Scientist: The target is an NlpC/P60 domain-containing protein from Pseudomonas.

Target sequence: MHRLLQSARQLVGTPYRWGGTSAKTGFDCSGLLVYLFRKEIGLELPRTTRSMIHQKHRQVPRHALKPGDAVFFSHNGGARVSHVGLYLGDDRFIHAPRSGKTVRIDSLSNSYWDRNFTTARRFRH

Starting binder: NRGRTPDEKEAAEALILSEVREDLLEILEEARKRGASPAQIRRLRAYLLSQSEALNAALEVKFNQ

Folding the sequences together gives this model.
């Protein structure tokens, strides 16, 4: 767990790359998690956010988030998940937000991220 | 979108674009499962990326009006 979080923080500033799963070339949102969990946990996650939430993994309620949990978001308040980040604690999560941006840390205290938070998963264990 | 703060606009753009990304990535992953060659995957990805960039440009016009 500690290694996962350390590796994630070291990736701040890495370019967003549509379809990306590589620290060398960049990540999209789910590609960042695929890379981190494979590298630091040895766990192969599915490529898309929707496939990730359909796996039988521990669902984590918002109030029970712990560092290392995957946090999922949807446009318009939750019909279909489409975005994911890695929770860091203290309402913060790291993610690759969109084209033209870099991997960065945002907050669930931001009303838009808060309103569009949909579900979380704890993949380890 | 003139009715949103800069932070809200940026987050909204990220989520809208991520929704499109998910749909297109599923096409790529299906091609991989069906045994598409690395060259075929590169061509398909380039095509899907170009469609995503065109959509992104269309959304920026909408958000900036």
């Amino acid at each position: 767990m500690h290694r996962l979080l350390q590796s994630a923080r070291q990736l701040v500033g890495t370019p967003y790359r549509w379809g990306g799963t590589s620290a060398k070339t960049g990540f999209d949102c789910s590609g960042l998690l695929v890379y981190l969990f494979r590298k630091e946990i040895g766990l192969e996650l599915p490529r898309t956010t929707r496939s990730m939430i359909h796996q039988k993994h521990r669902q984590v309620p918002r109030h029970a988030l712990k560092p290392g949990d995957a946090v999922f978001f949807s446009h318009n308040g939750g019909a279909r998940v489409s975005h994911v980040g890695l929770y860091l604690g203290d309402d913060r999560f790291i993610h690759a937000p969109r084209s033209g941006k870099t991997v960065r840390i945002d907050s669930l205290s931001n009303s838009y991220w808060d309103r569009n938070f949909t579900t979380a998963r704890r993949f380890r264990h | 979108n003139r009715g949103r703060t800069p932070d809200e606009k940026e987050a909204a753009e990220a989520l809208i674009l991520s929704e499109v990304r998910e749909d297109l990535l599923e096409i790529l992953e299906e091609a991989r499962k069906r045994g598409a060659s690395p060259a075929q995957i590169r061509r398909l990805r380039a095509y899907l990326l170009s469609q995503s960039e065109a959509l992104n440009a269309a959304l920026e016009v909408k958000f900036n009006q």

All structures and outcomes here come from computation, and none from experiment.

What happens when the binder's Glu22, in helix 1, goes to Lys?

Colleague: That is predicted to be harmful. Glu22 hydrogen-bonds to the target's Thr49 and the backbone of Thr49 and Arg50. Lysine cannot accept hydrogen bonds as a carboxylate does, a likely cause, though the mutant cannot be placed reliably on the target.

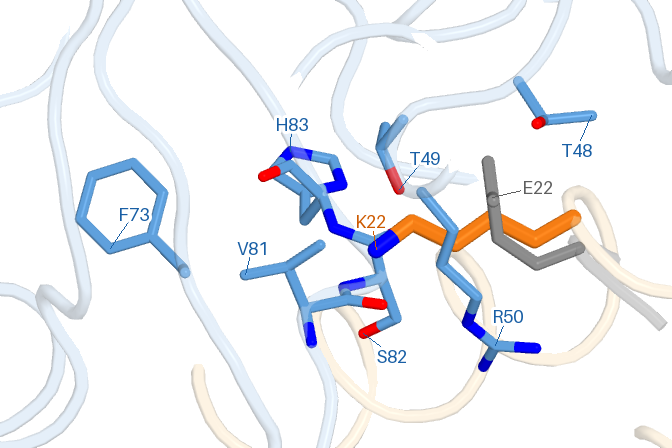
Glu22 to Lys overlaid on the earlier pose, with the old side chain gray, the new orange, and target residues, including Thr49 and Arg50, blue. Here and below, any dashes link polar atoms that lie close in one sampled model; a bond that most other predictions lack is treated as absent in the text.

Scientist: What about Leu24 to Val in the same helix?

Colleague: It is predicted to be harmless. The shorter valine still reaches the target's Trp18, apparently well enough. Without a gain, the starting design remains the running best.

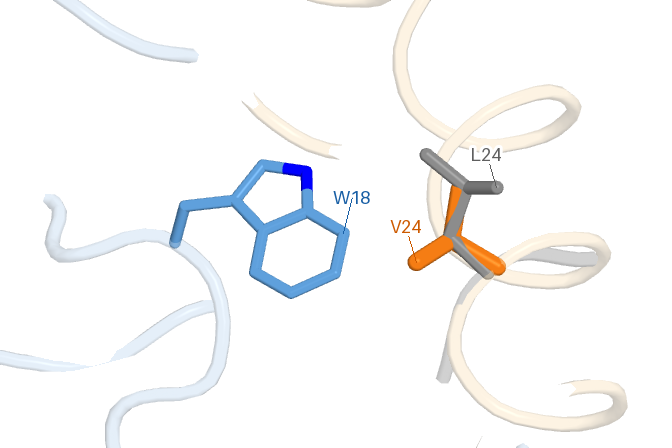
Leu24 to Val beside target Trp18.

Scientist: And Ala11 to Gly together with Ile16 to Ser?

Colleague: Computed binding hardly moves. Position 11 nearly loses touch with the target's Tyr112 and Trp113, as does position 16 with its His75. New contacts elsewhere, such as binder Asp7 against target Asn110, may compensate.

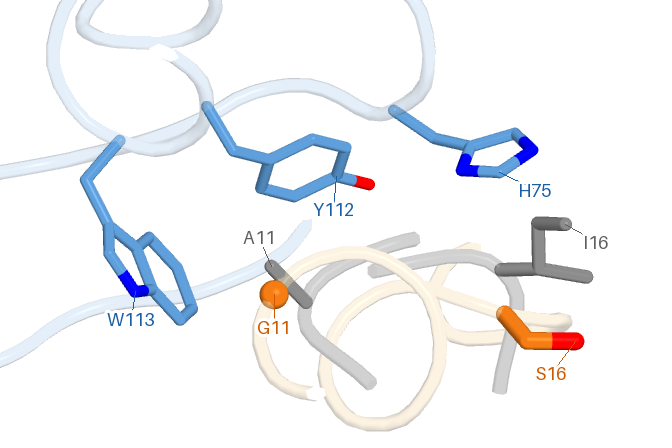
Ala11 to Gly and Ile16 to Ser, with target His75, Tyr112 and Trp113.

Scientist: How does Leu17 to Phe with Glu26 to Asp fare?

Colleague: The mutant ranks about the same. Phenylalanine keeps leucine's contact with target Arg98 and extends to Tyr16 and Ser99, while Asp26 forms a salt bridge with target Arg50. Binder Glu10 loses its bridge to target Lys101, however, so gains and losses may cancel.

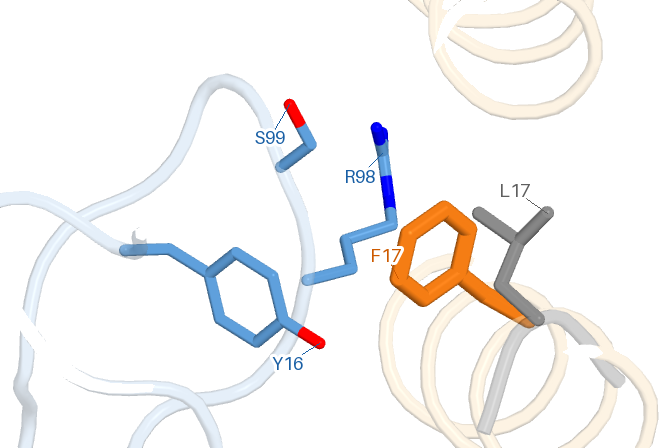
Leu17 to Phe among target Tyr16, Arg98 and Ser99.

Scientist: In helix 2, what does Arg45 to Leu do?

Colleague: It is predicted to diminish binding. Arg45 donates a hydrogen bond to the backbone of target Trp18, which leucine's side chain cannot do. That loss may matter, but the mutant has no trustworthy modelled placement.

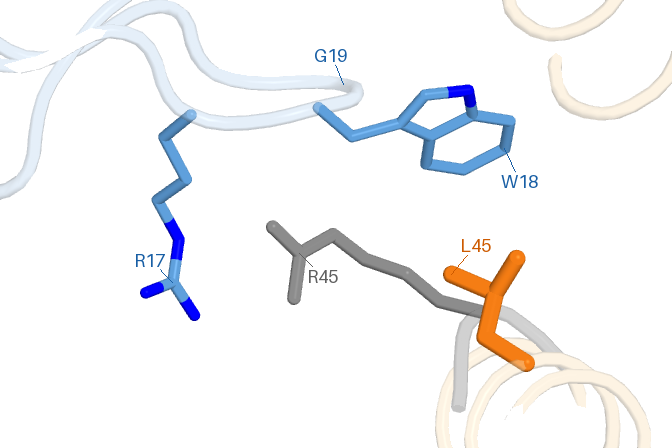
Arg45 to Leu overlaid on the earlier pose, near target Arg17, Trp18 and Gly19.

Scientist: And Leu49 to Lys, a turn further along?

Colleague: Computed binding goes up, and this becomes the running best. Lysine's long stem preserves the contact with target Trp18, although its charge sits near the target's positive Arg17. The benefit may be indirect, since binder Ser52 gains a hydrogen bond to Trp18, and binder Asn56 to the backbone of target Ser99.

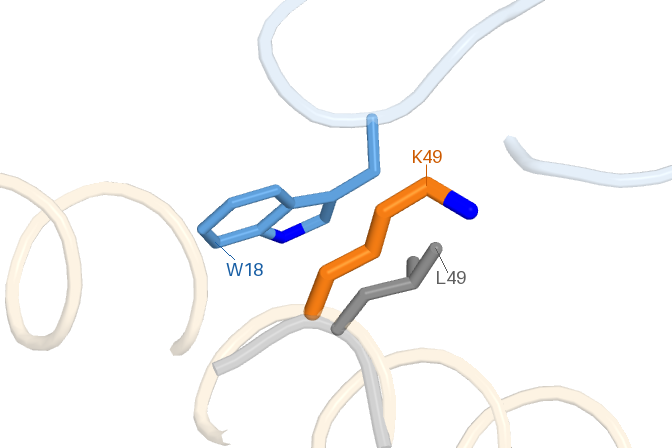
Leu49 to Lys next to target Trp18.

Scientist: With Lys49 in place, what does Glu22 to Lys do?

Colleague: It ranks worse here too. The hydrogen bonds to the target's Thr49 and Arg50 disappear, as does a salt bridge to Arg50. Lysine lies instead against target Val81 and Ser82, close to Arg80, whose like charge probably repels it.

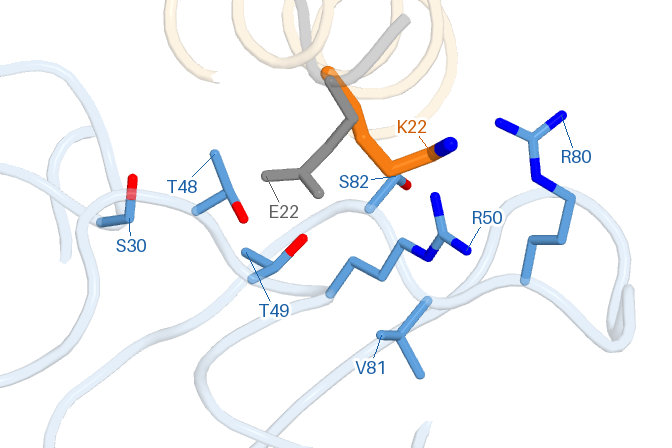
Glu22 to Lys, with target Thr49, Arg50, Arg80, Val81 and Ser82.

Scientist: What of Arg4 to Leu plus Ser50 to Ala?

Colleague: The pair is predicted to be tolerated, with no gain, and is not kept. Neither original residue holds a lasting contact with the target. Leu4, in a binder loop, only grazes target Arg115, and Ala50 stays uninvolved.

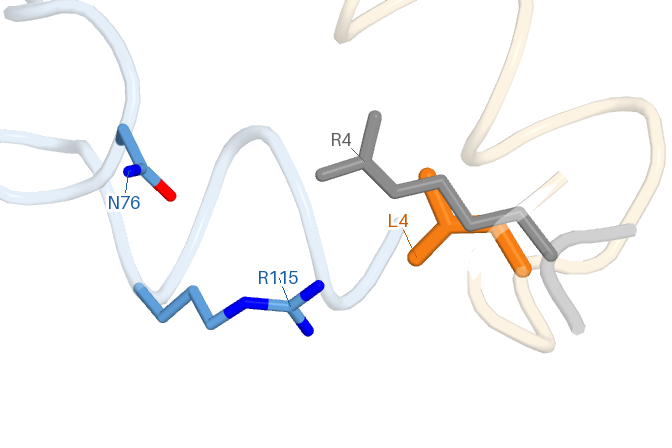
Arg4 to Leu near target Asn76 and Arg115.

Scientist: How about Ser18 to Asn with Arg45 to Val?

Colleague: Computed binding goes down. Asn18 keeps serine's hydrogen bond to target His83 but no longer nestles against that residue. Val45 loses the hydrogen bond that arginine makes in the running best, to the backbone of target Gly19. Either mutation could be responsible.

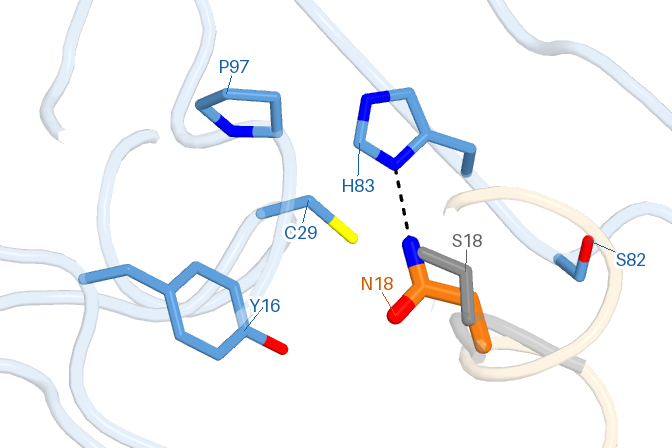
Ser18 to Asn beside target Ser82 and His83.

Scientist: What if the mutation is Lys49 to Ile?

Colleague: That is predicted to be damaging. Isoleucine still touches target Trp18, but binder Arg45 and Asn56 lose their hydrogen bonds to the target's backbone. Like the original leucine, a branched hydrophobic residue may seat helix 2 less well.

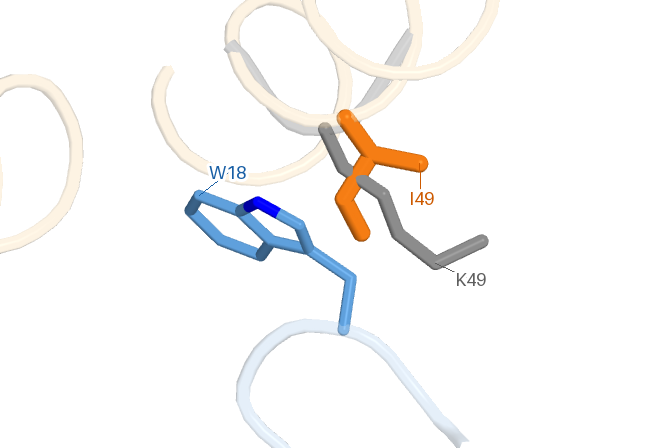
Lys49 to Ile against target Trp18.

Scientist: And Arg4 to Leu combined with Leu25 to Phe?

Colleague: This is predicted to boost binding greatly, and both mutations enter the running best. Leu25 touches only target Thr48, whereas the broad phenyl ring also reaches Trp18 and Gly19. Binder Arg21 also trades a hydrogen bond with target Ser30 for one with Tyr16. Leu4 again just brushes target Arg115, and its earlier pairing brings no gain, so aromatic packing is the likelier explanation, though Phe25 is not tested alone.

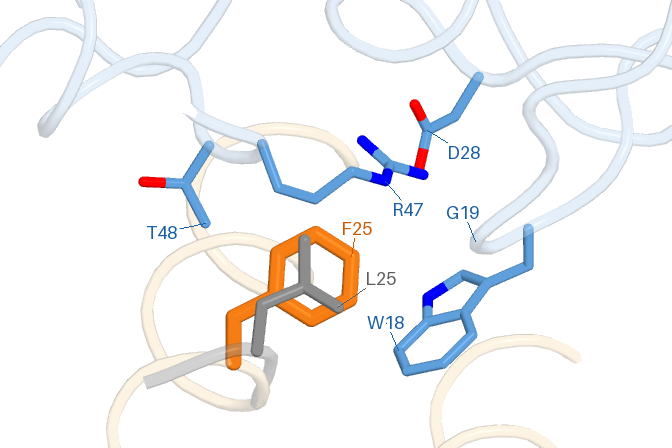
Leu25 to Phe among target Trp18, Gly19 and Thr48.

Scientist: On that background, what does Lys49 to Glu give?

Colleague: The mutant ranks worse. Glutamate keeps the contact with target Trp18 and removes the like charge near Arg17, so the local contacts don't explain it. Farther off, binder Arg21 loses its bond to target Tyr16, which might contribute.

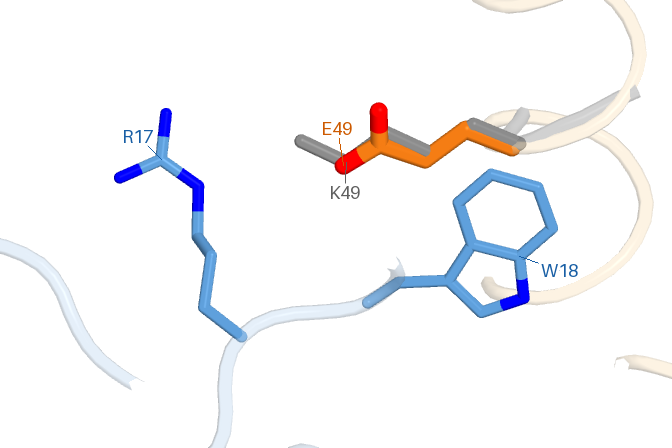
Lys49 to Glu, with target Arg17 and Trp18.

Scientist: Back in helix 1, what about Glu13 to Met?

Colleague: It is predicted to be helpful, and Met13 joins the running best. Glutamate's salt bridge to target Arg98 gives way to methionine lying along that arginine, while binder Glu10 shifts a bridge from target Arg104 to Arg98. Arg98 thus gets nonpolar cover and still has a charge partner, which plausibly accounts for the gain.

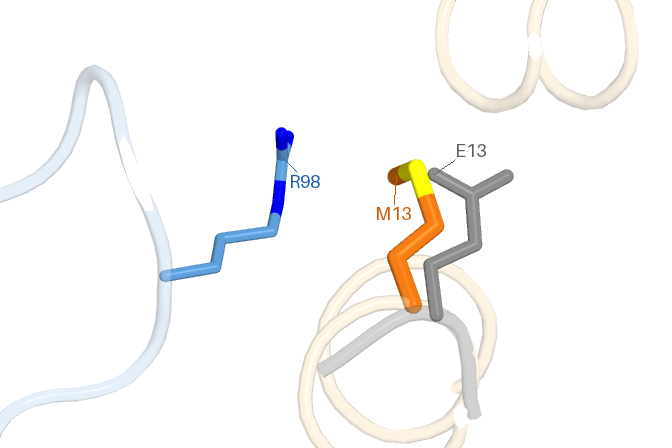
Glu13 to Met alongside target Arg98.

Scientist: What comes of Ala12 to Lys with Leu15 to Ile?

Colleague: Computed binding is essentially unchanged, so neither is carried forward. Lys12 rests on target Tyr112 as alanine does. Ile15 occupies leucine's pocket among target Phe73, His75, Tyr112 and Trp113, losing His83 but gaining Ser74. Similar hydrophobic bulk seems to suffice.

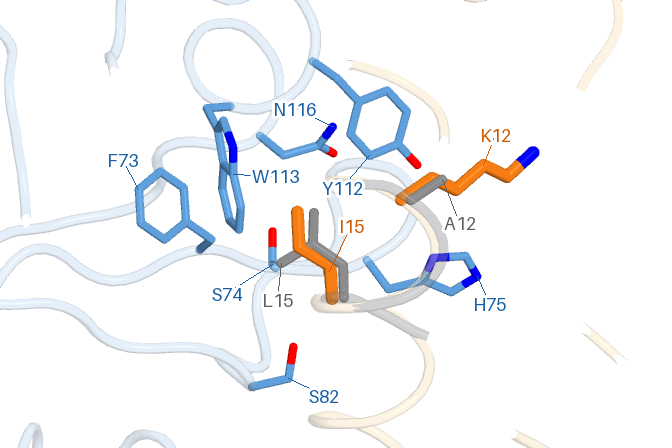
Leu15 to Ile and Ala12 to Lys, with target Phe73, His75, Tyr112 and Trp113.

Scientist: And Arg21 to Pro?

Colleague: That is predicted to be very damaging. Arg21 forms a salt bridge with target Asp28 and hydrogen-bonds to Tyr16 and the backbone of Ser82. Proline retains only the contact with target Trp18 and, lacking a backbone amide hydrogen, probably distorts helix 1 as well.

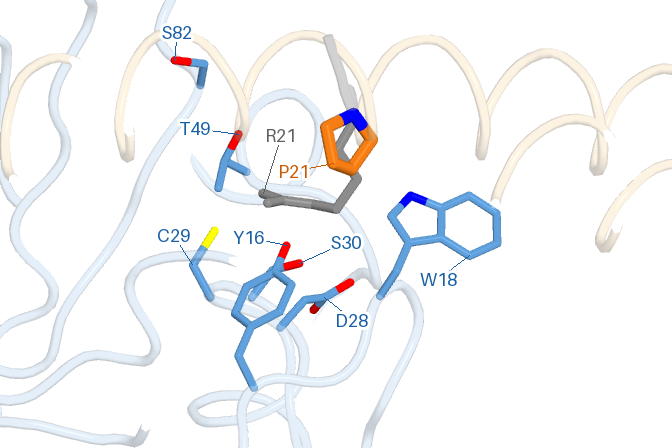
Arg21 to Pro among target Tyr16, Trp18, Asp28 and Ser82.

Scientist: How does Ser18 to Met compare?

Colleague: It ranks far worse. Methionine reaches the target's Tyr16 and Cys29 but gives up the hydrogen bond to His83, and binder Arg21 loses its bonds to target Tyr16 and Ser82. The larger side chain seems to crowd a site suited to a small polar one.

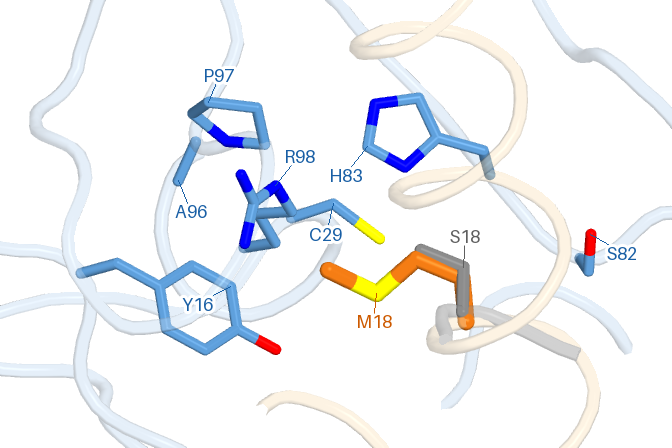
Ser18 to Met, with target Tyr16, Cys29, Ser82 and His83.

Scientist: What about Phe25 to Arg together with Glu53 to Ser?

Colleague: Computed binding goes down sharply. Arg25 gains a salt bridge to target Asp28, but abandons the ring's contacts with Trp18 and Gly19 and sits near the target's positive Arg47. Ser53 lacks glutamate's hydrogen bond to target Ser99. Both mutations may contribute, and their shares cannot be separated.

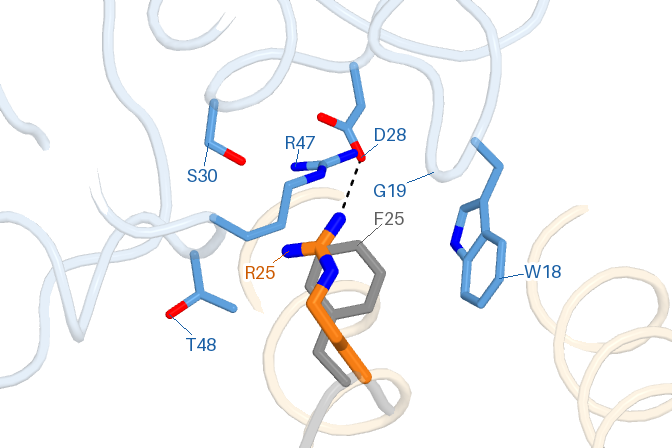
Phe25 to Arg near target Trp18, Gly19, Asp28 and Arg47.

Scientist: What does Leu15 to Ser do?

Colleague: It is predicted to be harmful. Leucine sits among the target's Phe73, His75, His83, Tyr112, Trp113 and Asn116, and serine reaches only His75. A small polar group presumably leaves this largely aromatic pocket underfilled.

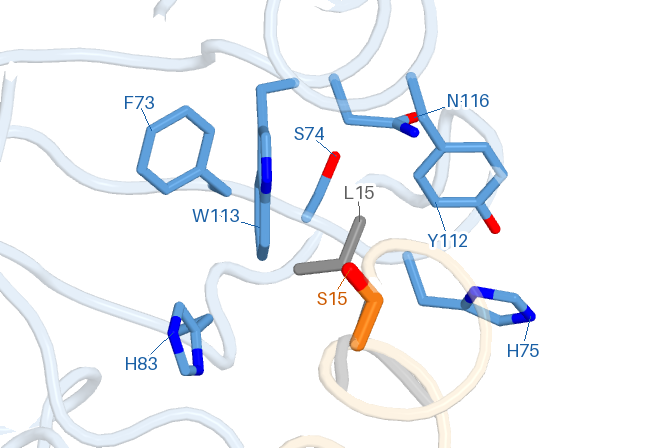
Leu15 to Ser among target Phe73, His75, His83, Tyr112 and Trp113.

Scientist: And Lys49 to Arg?

Colleague: The swap is predicted to be harmless, and lysine stays. Arginine also lies against target Trp18, despite bringing its charge near Arg17. Long, positive side chains appear to suit this position better than leucine, isoleucine or glutamate, although the contacts don't show why.

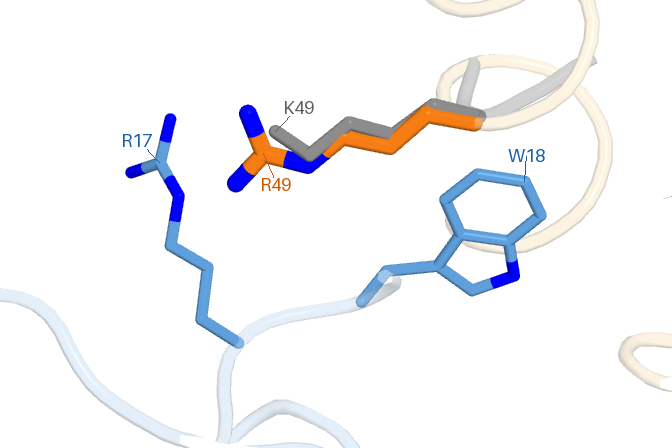
Lys49 to Arg beside target Arg17 and Trp18.

Scientist: Which design comes out best overall?

Colleague: The one carrying Arg4 to Leu, Glu13 to Met, Leu25 to Phe and Leu49 to Lys. It ranks far better than the start, and its interface is predicted with confidence.

Its sequence is: NRGLTPDEKEAAMALILSEVREDLFEILEEARKRGASPAQIRRLRAYLKSQSEALNAALEVKFNQ

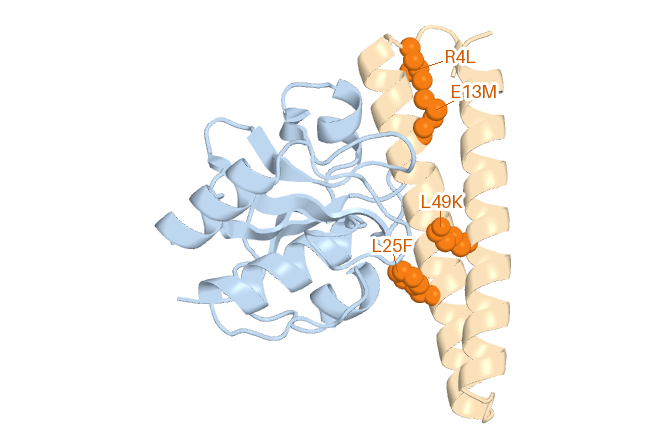
The final complex, with the target pale blue, the binder pale orange and the side chains that differ from the start as orange spheres.

Scientist: So what does this target want from a binder?

Colleague: The predictions favor an interface carried mainly by helix 1. Binder position 15 calls for leucine or isoleucine in the target's aromatic pocket, and 18 for a small serine bonding to target His83. They favor arginine at 21, paired with target Asp28, and glutamate at 22, accepting hydrogen bonds from the target's loop at Thr49 and Arg50. Methionine is preferred over glutamate at 13, against target Arg98, and phenylalanine at 25 is probably advantageous beside target Trp18. On helix 2, they favor arginine at 45 and lysine or arginine at 49, both also against Trp18.

The choices predicted to diminish binding are serine at 15, methionine's bulk at 18, proline at 21, a reversed charge at 22 or 49, and branched hydrophobic residues at 45 or 49. Arginine at 25 is suspect too, though seen only in a pair. Binder positions 11, 12, 16, 17, 24, 26 and 50 look more forgiving, at least for the substitutions and pairings tried.